Design review of a minibinder against a bacterial nitroreductase

The target was a bacterial protein of the deazaflavin-dependent nitroreductase family.

Target sequence: MATSTHVKKPGWFTVNVFNRTVAWLTRRGLSVWGSRVLAVRGRKSGQWRTTPVNLLTVDGEQYLVAPRGHVQWTHNMRAAGGGELHLGKHVDVFTATEVADDDKVPLLRAYLKRWKAEVGVFFNGVGPDSPDTDLRRIAPDHPVFRITITN

Starting binder sequence: DDGDGGLLALARPQFATFKPEYERYMRELAKRPPDDDDEDDEDEDAYAWALQLMHVFMAILSAA

A model of the two together, with the target as the first chain:
Amino acid sequence: MATSTHVKKPGWFTVNVFNRTVAWLTRRGLSVWGSRVLAVRGRKSGQWRTTPVNLLTVDGEQYLVAPRGHVQWTHNMRAAGGGELHLGKHVDVFTATEVADDDKVPLLRAYLKRWKAEVGVFFNGVGPDSPDTDLRRIAPDHPVFRITITN
Amino acid sequence: DDGDGGLLALARPQFATFKPEYERYMRELAKRPPDDDDEDDEDEDAYAWALQLMHVFMAILSAA
């Protein structure tokens, strides 16, 4: 058996310090790059399900985008017609309307401009500088909901 | 020219390790469509944790 390195392995101490920074930020409820926790009723269970989302604002309107595509929270959103956005202890209740594919191009462009480093892999090489035809091609694969805060 | 004790100095090597693992995991997720009938999904839980951590990294690194 060969040991390939004698260098000190990356220490759990460095990982623990970084994880404590993440925990510290999360406990304070700080928004990081527009992030929120989405809560939506499960369409079968009726129980609240949560997932992180990035809240996109374009021209004063607010949107949620699903980079993974037609995932469980998008199915639940369609069934429930709304949900909650959580930032720390603050809760916004909202209703949602799904955006038609033909209306998604500027929204997906704005979304990718802000968050491509995190979720660009799901967009098949389409980015914020891609032509409209590329964004239109991928639009059916990425649900977008316009949301309206009601509380 | 920057000092060596800043939050960026801690984050950069951690991100260099994290980013390729994050990208590999997200590529694997991109190959697996969600189950229509399964509201519990360990992949979605791990996705959520990884995305939160990516949000923290991006906030730190973009402040530079």
């Amino acid at each position: 058996m060969a040991t390939s390195t004698h260098v000190k392995k990356p220490g759990w101490f460095t990982v623990n310090v970084f994880n404590r920074t993440v925990a510290w930020l999360t406990r304070r409820g700080l928004s990081v790059w527009g992030s929120r926790v989405l809560a939506v009723r499960g369409r079968k269970s009726g129980q609240w399900r949560t997932t992180p989302v990035n809240l996109l604002t374009v021209d004063g309107e607010q949107y949620l985008v699903a980079p993974r595509g037609h995932v469980q929270w998008t199915h639940n959103m369609r069934a429930a017609g709304g949900g909650e956005l959580h930032l720390g202890k603050h809760v916004d209740v909202f209703t949602a309307t799904e955006v038609a594919d033909d209306d998604k191009v500027p929204l997906l462009r704005a979304y990718l401009k802000r968050w491509k480093a995190e979720v660009g892999v799901f967009f098949n090489g389409v980015g914020p500088d891609s032509p409209d035809t590329d964004l239109r091609r991928i639009a059916p694969d990425h649900p977008v909901f316009r949301i309206t805060i009601t509380n | 020219d920057d000092g060596d004790g800043g939050l960026l100095a801690l984050a950069r090597p951690q991100f260099a390790t994290f980013k390729p693992e994050y990208e590999r995991y997200m590529r694997e997720l991109a190959k697996r469509p969600p189950d229509d009938d399964d509201e519990d999904d360990e992949d979605e839980d791990a996705y959520a944790w990884a995305l939160q951590l990516m949000h923290v990294f991006m906030a730190i690194l973009s402040a530079a």

All structures and binding effects described here were computed, not measured.

Round 1. R27E, in the binder's first helix, reduced predicted binding, so the starting design remained the template for further edits. Arg27 had rested against the target's Val121, whereas the variant could not be placed on the target with confidence. The shorter side chain or the reversed charge, on an already acidic binder, may have been responsible.

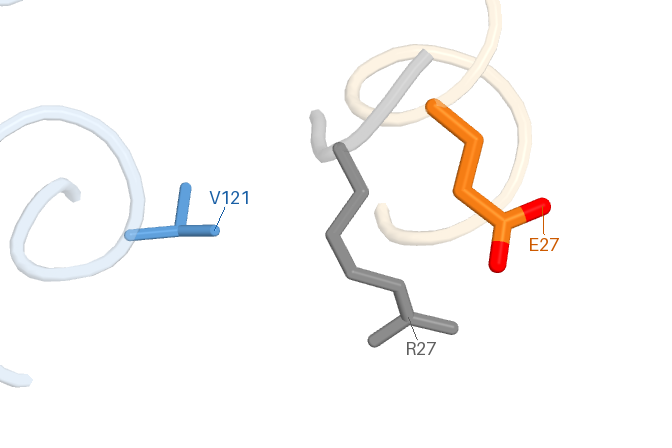
R27E overlaid on the template's pose near target Val121, with the old side chain gray, the new one orange and target residues blue. Throughout, dashed lines are the polar contacts of just the one model drawn; some don't hold up in repeat predictions, and the text doesn't count them.

Round 2. Y47N, in the second helix, was predicted to be deleterious and was dropped. Tyr47 had lain against the target's Arg68 and Phe122, and no reliable complex emerged with asparagine. A small amide probably could not replace the broad ring that tyrosine offered those side chains.

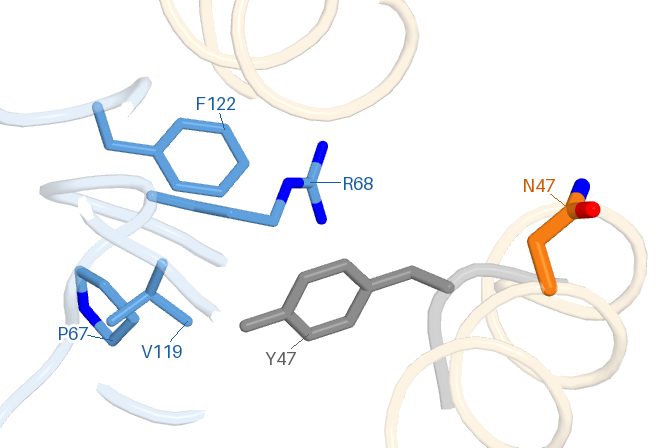
Y47N overlaid on the template's pose, with target Pro67, Arg68, Val119 and Phe122.

Round 3. Q52R, also in the second helix, was expected to reduce affinity and was not kept. Gln52 had only grazed the target's Pro52, yet the variant's binding mode was uncertain. So marginal a contact did not explain the result.

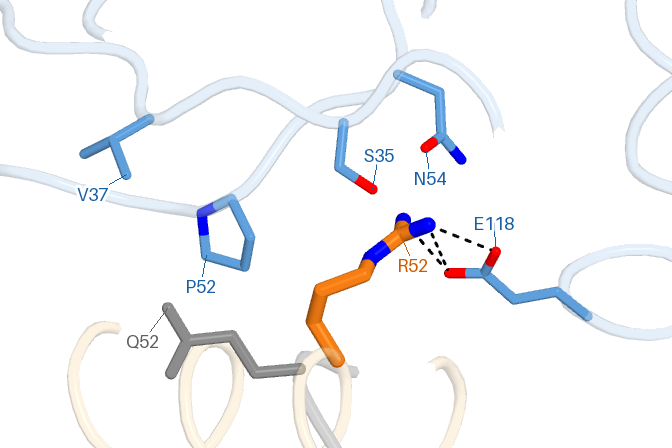
Q52R with target Ser35, Val37, Pro52, Asn54 and Glu118.

Round 4. P34I, in the loop between the helices, improved predicted binding and entered the template. Pro34 had touched the target's Val71; Ile34 kept that contact and also reached Gly69. The binder's Ala30 gained contact with target Val121, and its Asp36 a backbone hydrogen bond to target Gln72. A larger nonpolar side chain and a freer backbone may both have helped the two loops fit together.

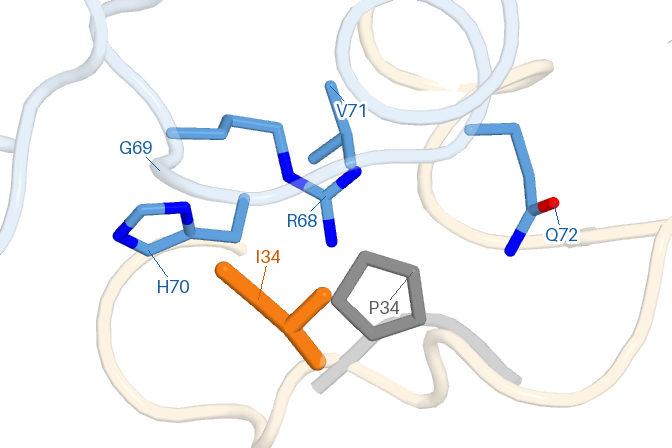
P34I beside the target loop from Arg68 to Gln72.

Round 5. L51I, in the second helix, left predicted binding essentially unchanged, and the template kept leucine. Both isomers sat against the target's Pro52 and Glu118, suggesting that this site tolerated different branching in an aliphatic side chain of the same size.

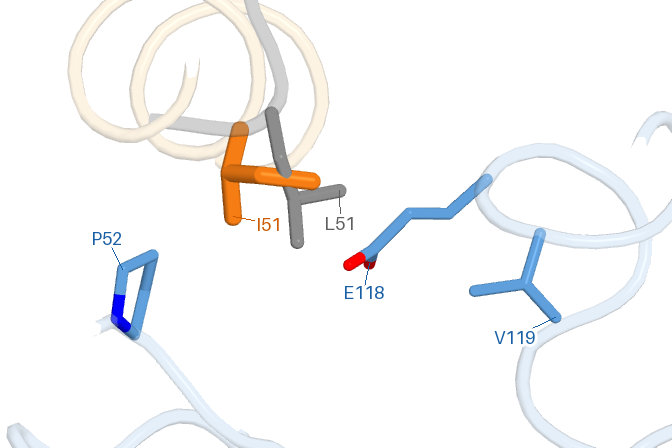
L51I with target Pro52, Glu118 and Val119.

Round 6. E21W, Y25E, M26L and L29Y, all in the first helix, were together predicted to diminish binding sharply and were discarded. The binder's Glu21 had contacted target Pro10 and Trp12, and its Tyr25 the target stretch from Val7 to Pro10. Its Met26 and Leu29 had both met target Phe122, with Leu29 also reaching Val7. The variant had no dependable pose, and no single edit could be blamed.

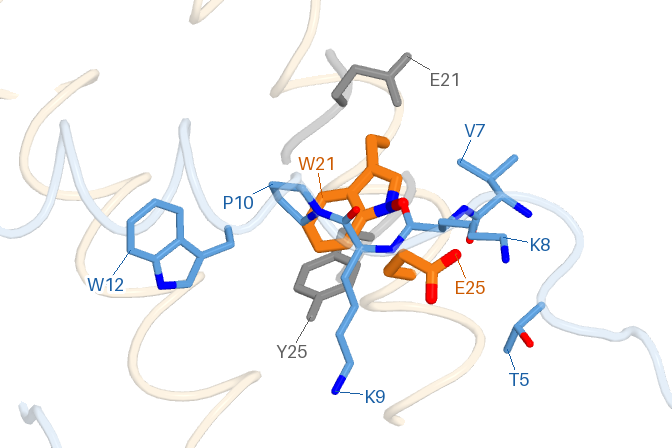
E21W and Y25E with target Val7, Lys8, Lys9, Pro10 and Trp12.

Round 7. The loop edit E39L was expected to give a weaker binder and was set aside. Glu39 had leaned on the target's Lys44, hydrogen-bonded to the backbone and side chain of Ser45, and formed a salt bridge with Arg49. Leu39 made no lasting contact, the binder shifted, and its Asp40 also lost a salt bridge to Arg49. This basic, polar patch apparently favored a carboxylate.

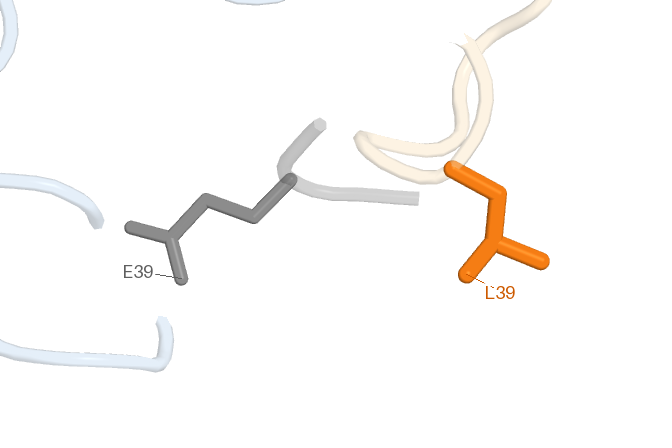
E39L, with the earlier binder superimposed on the new pose and no target residue near enough to draw.

Round 8. With E39V, predicted binding was reduced, and the template retained glutamate. No trustworthy placement was found for the variant. Like leucine, valine lacked the groups needed for the bonds to target Ser45 and Arg49, reinforcing the inference that nonpolar side chains did not suit this position.

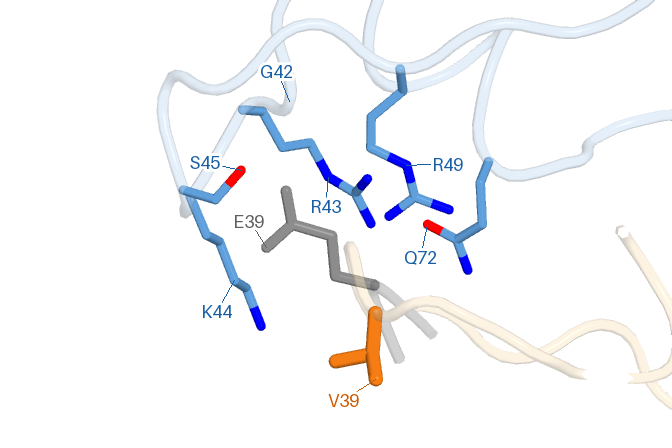
E39V with target Gly42, Arg43, Lys44, Ser45, Arg49 and Gln72.

Round 9. P13A, in the first helix, was predicted to boost binding and was carried forward. Neither residue made a persistent target contact, but the pose moved, and the binder's Ala59 settled against target Thr26, Gly29 and Leu30. Its Asp36 lost the backbone bond to target Gln72. The benefit was presumably indirect, since alanine supports a regular helix where proline disrupts one.

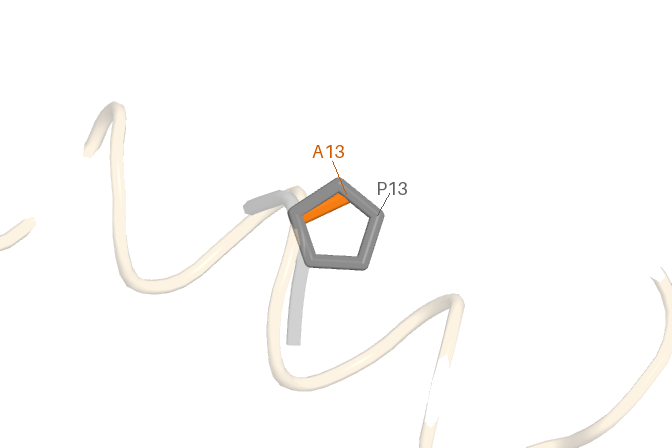
P13A, with the earlier binder superimposed on the new pose and no target residue within drawing range.

Round 10. T17I, D35A, W49R and S62L, spread over both helices and the loop, were jointly expected to enhance affinity, and all joined the template. Unlike serine, Leu62 engaged the target's Trp33. Ala35 preserved the backbone hydrogen bond to target Gln72, and binder position 17 stayed out of steady contact. Trp49 had rested on target Val7 and Lys9, while Arg49 merely brushed Phe13. The new hydrophobic contact at Leu62 was a plausible contributor, but no variant isolated it.

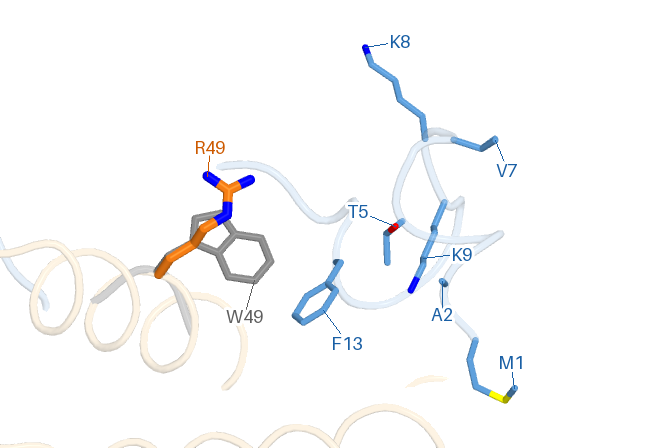
W49R with the target's N-terminal residues, including Val7, Lys9 and Phe13.

Round 11. A46L, in the second helix, was predicted to be about neutral, leaving the template as it was. Ala46 had made no consistent contact, and Leu46 only skimmed the target's Lys9 and Phe13, probably burying too little surface to matter.

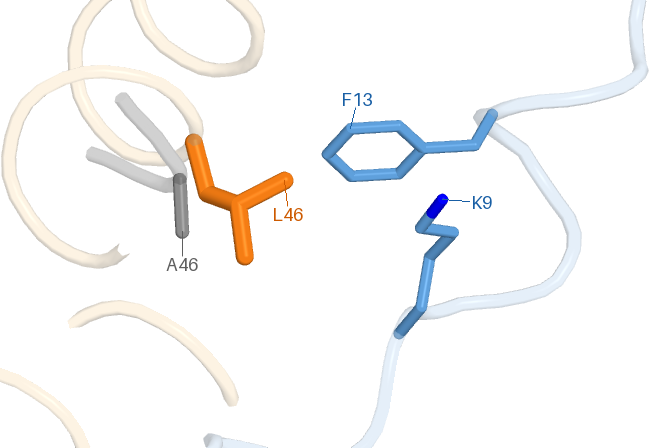
A46L with target Lys9 and Phe13.

Round 12. E21R and Y25V in the first helix, with D45E and A46L in the second, improved predicted binding and formed the next template. Glu21 had touched target Trp12, but none of the new residues held a steady contact, so their own interactions did not explain the gain. Elsewhere, the binder's Asp36 gained a backbone hydrogen bond to target His75. Its Glu44 traded a salt bridge with target Arg68 for packing against Gln72 and a hydrogen bond to that residue's backbone.

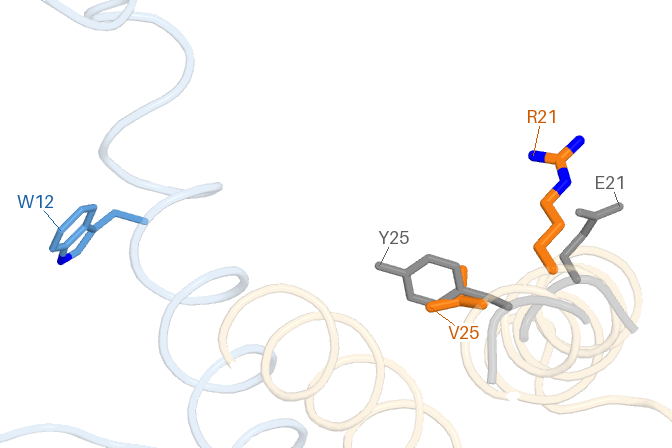
Y25V and E21R with target Trp12.

Round 13. A30D in the first helix, with L51Q, Q52Y and M58L in the second, was predicted to be strongly deleterious, and none was kept. The binder's Ala30 had nestled against target Val121 and Phe122, its Leu51 against Pro52 and Glu118, and its Met58 against Trp33; its Gln52 had been peripheral. The variant could not be positioned reliably. Polar groups at nonpolar packing positions were a likely cause, although the edits were not separated.

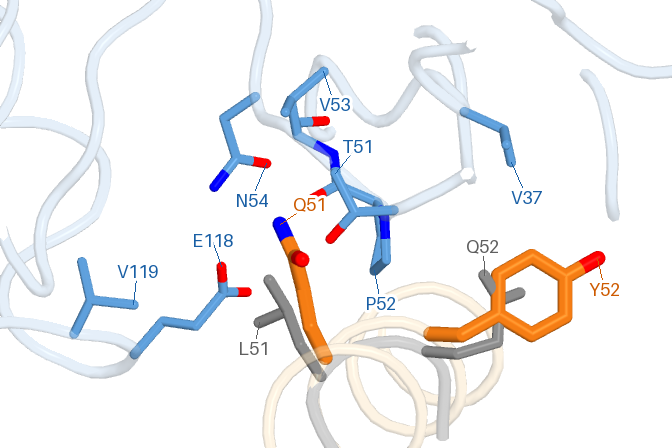
L51Q and Q52Y overlaid on the template's pose, with target residues including Val37, Pro52, Asn54 and Glu118.

Round 14. E44Y, early in the second helix, greatly reduced predicted binding and was rejected. Glu44 had lain along the target's Val71 and Gln72 and hydrogen-bonded to the backbone of Gln72 and Trp73. Tyr44 instead touched target Thr51 and bonded to the backbone of Thr50, while the binder's loop lost contacts with target Arg43, Arg68 and His75. The carboxylate had probably anchored this region in a way the bulky phenol could not.

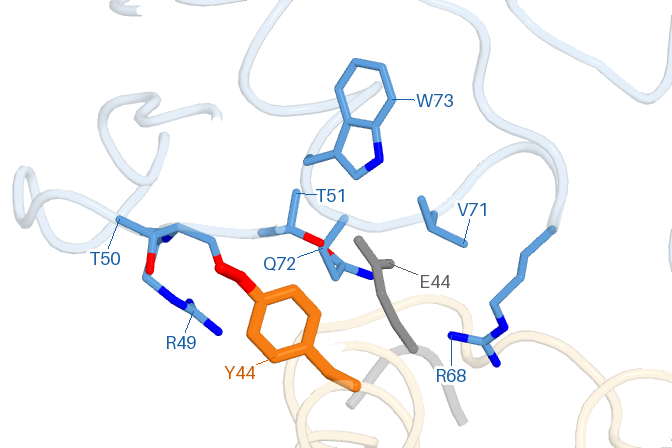
E44Y with target Thr50, Thr51, Val71, Gln72 and Trp73 among its surroundings.

Round 15. The Y47L variant was expected to be a much weaker binder, so tyrosine stayed. Tyr47 had still been seated against target Arg68 and Phe122, and leucine yielded no convincing complex. Taken with Y47N, this suggested that hydrophobicity alone was insufficient and that tyrosine's flat ring or reach mattered.

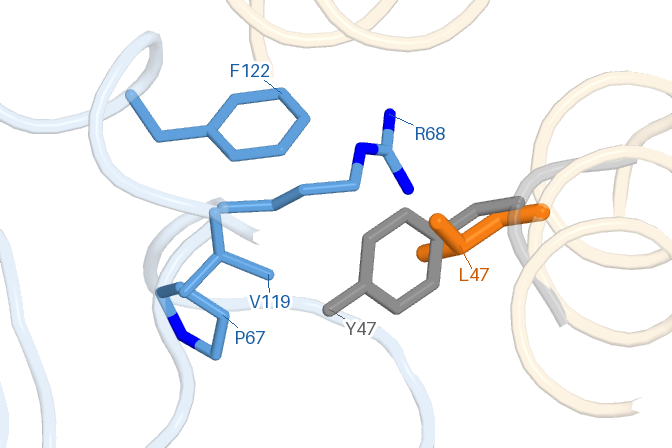
Y47L overlaid on the template's pose, with target Pro67, Arg68, Val119 and Phe122.

Round 16. L7I in the first helix, with L51Y, I60V and L62M in the second, was predicted to diminish binding substantially, and the template stood. Ile7 and Val60 made new contacts with target Thr21 and Leu25, respectively, and Met62 kept the one with Trp33. Tyr51 remained on target Pro52 and added hydrogen bonds to Asn54 and Glu118. However, the binder shifted, and its Leu29, Ala30 and Ile34 parted from target Phe122, Val121 and Arg68, respectively. Tyrosine's bulk may have forced the move, though it was never tried alone.

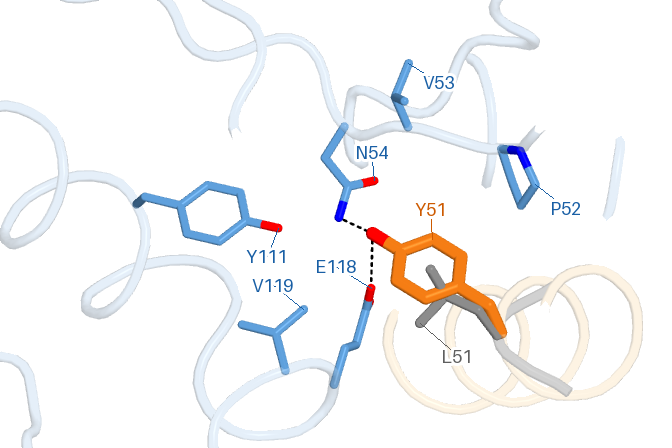
L51Y, with the earlier binder superimposed on the new pose, near target residues including Pro52, Asn54 and Glu118.

The best design was the template from round 12, expected to be a much stronger binder than the starting design and modelled with a confident interface. It carried P13A, T17I, E21R, Y25V, P34I, D35A, D45E, A46L, W49R and S62L.

Final binder sequence: DDGDGGLLALARAQFAIFKPRYERVMRELAKRPIADDDEDDEDEELYARALQLMHVFMAILLAA

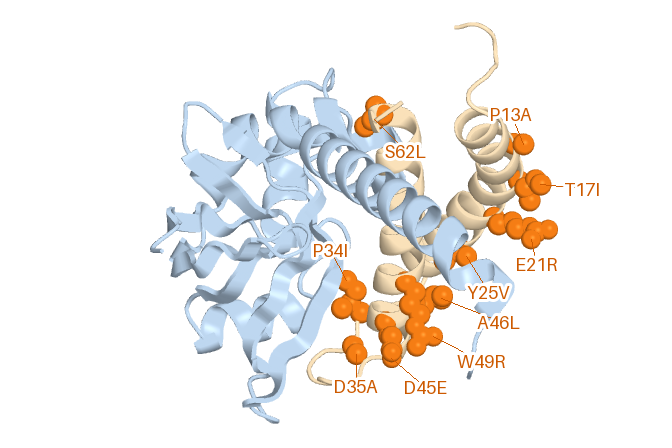
The final complex, with the target pale blue, the binder pale orange and side chains that differ from the start as orange spheres.

Overall, the predictions favored an acidic loop between two helices with largely nonpolar contact faces. Glutamate was preferred at binder position 39, facing target Lys44, Ser45 and Arg49, and at position 44, bonding to the backbone of target Gln72 and Trp73. The binder's Asp37 and Asp40 added salt bridges to the basic patch. Isoleucine was favored over proline at position 34, against target Arg68, Gly69 and Val71.

In the binder's helices, the predictions favored alanine over proline at 13, tyrosine at 47 against target Arg68 and Phe122, and leucine or isoleucine at 51 beside target Pro52. The binder's Met26, Leu29 and Ala30 also covered Phe122, and its Met58 and Leu62 covered target Trp33, although these positions were edited only in combinations. Its Tyr22 and His55 hydrogen-bonded to target Glu118 but were never varied.

The predictions disfavored glutamate at binder position 27, leucine or valine at 39, tyrosine at 44, asparagine or leucine at 47, and arginine at 52. Combinations that put polar or bulkier residues at packing positions 29, 30 or 51 also fared poorly, even when new contacts appeared.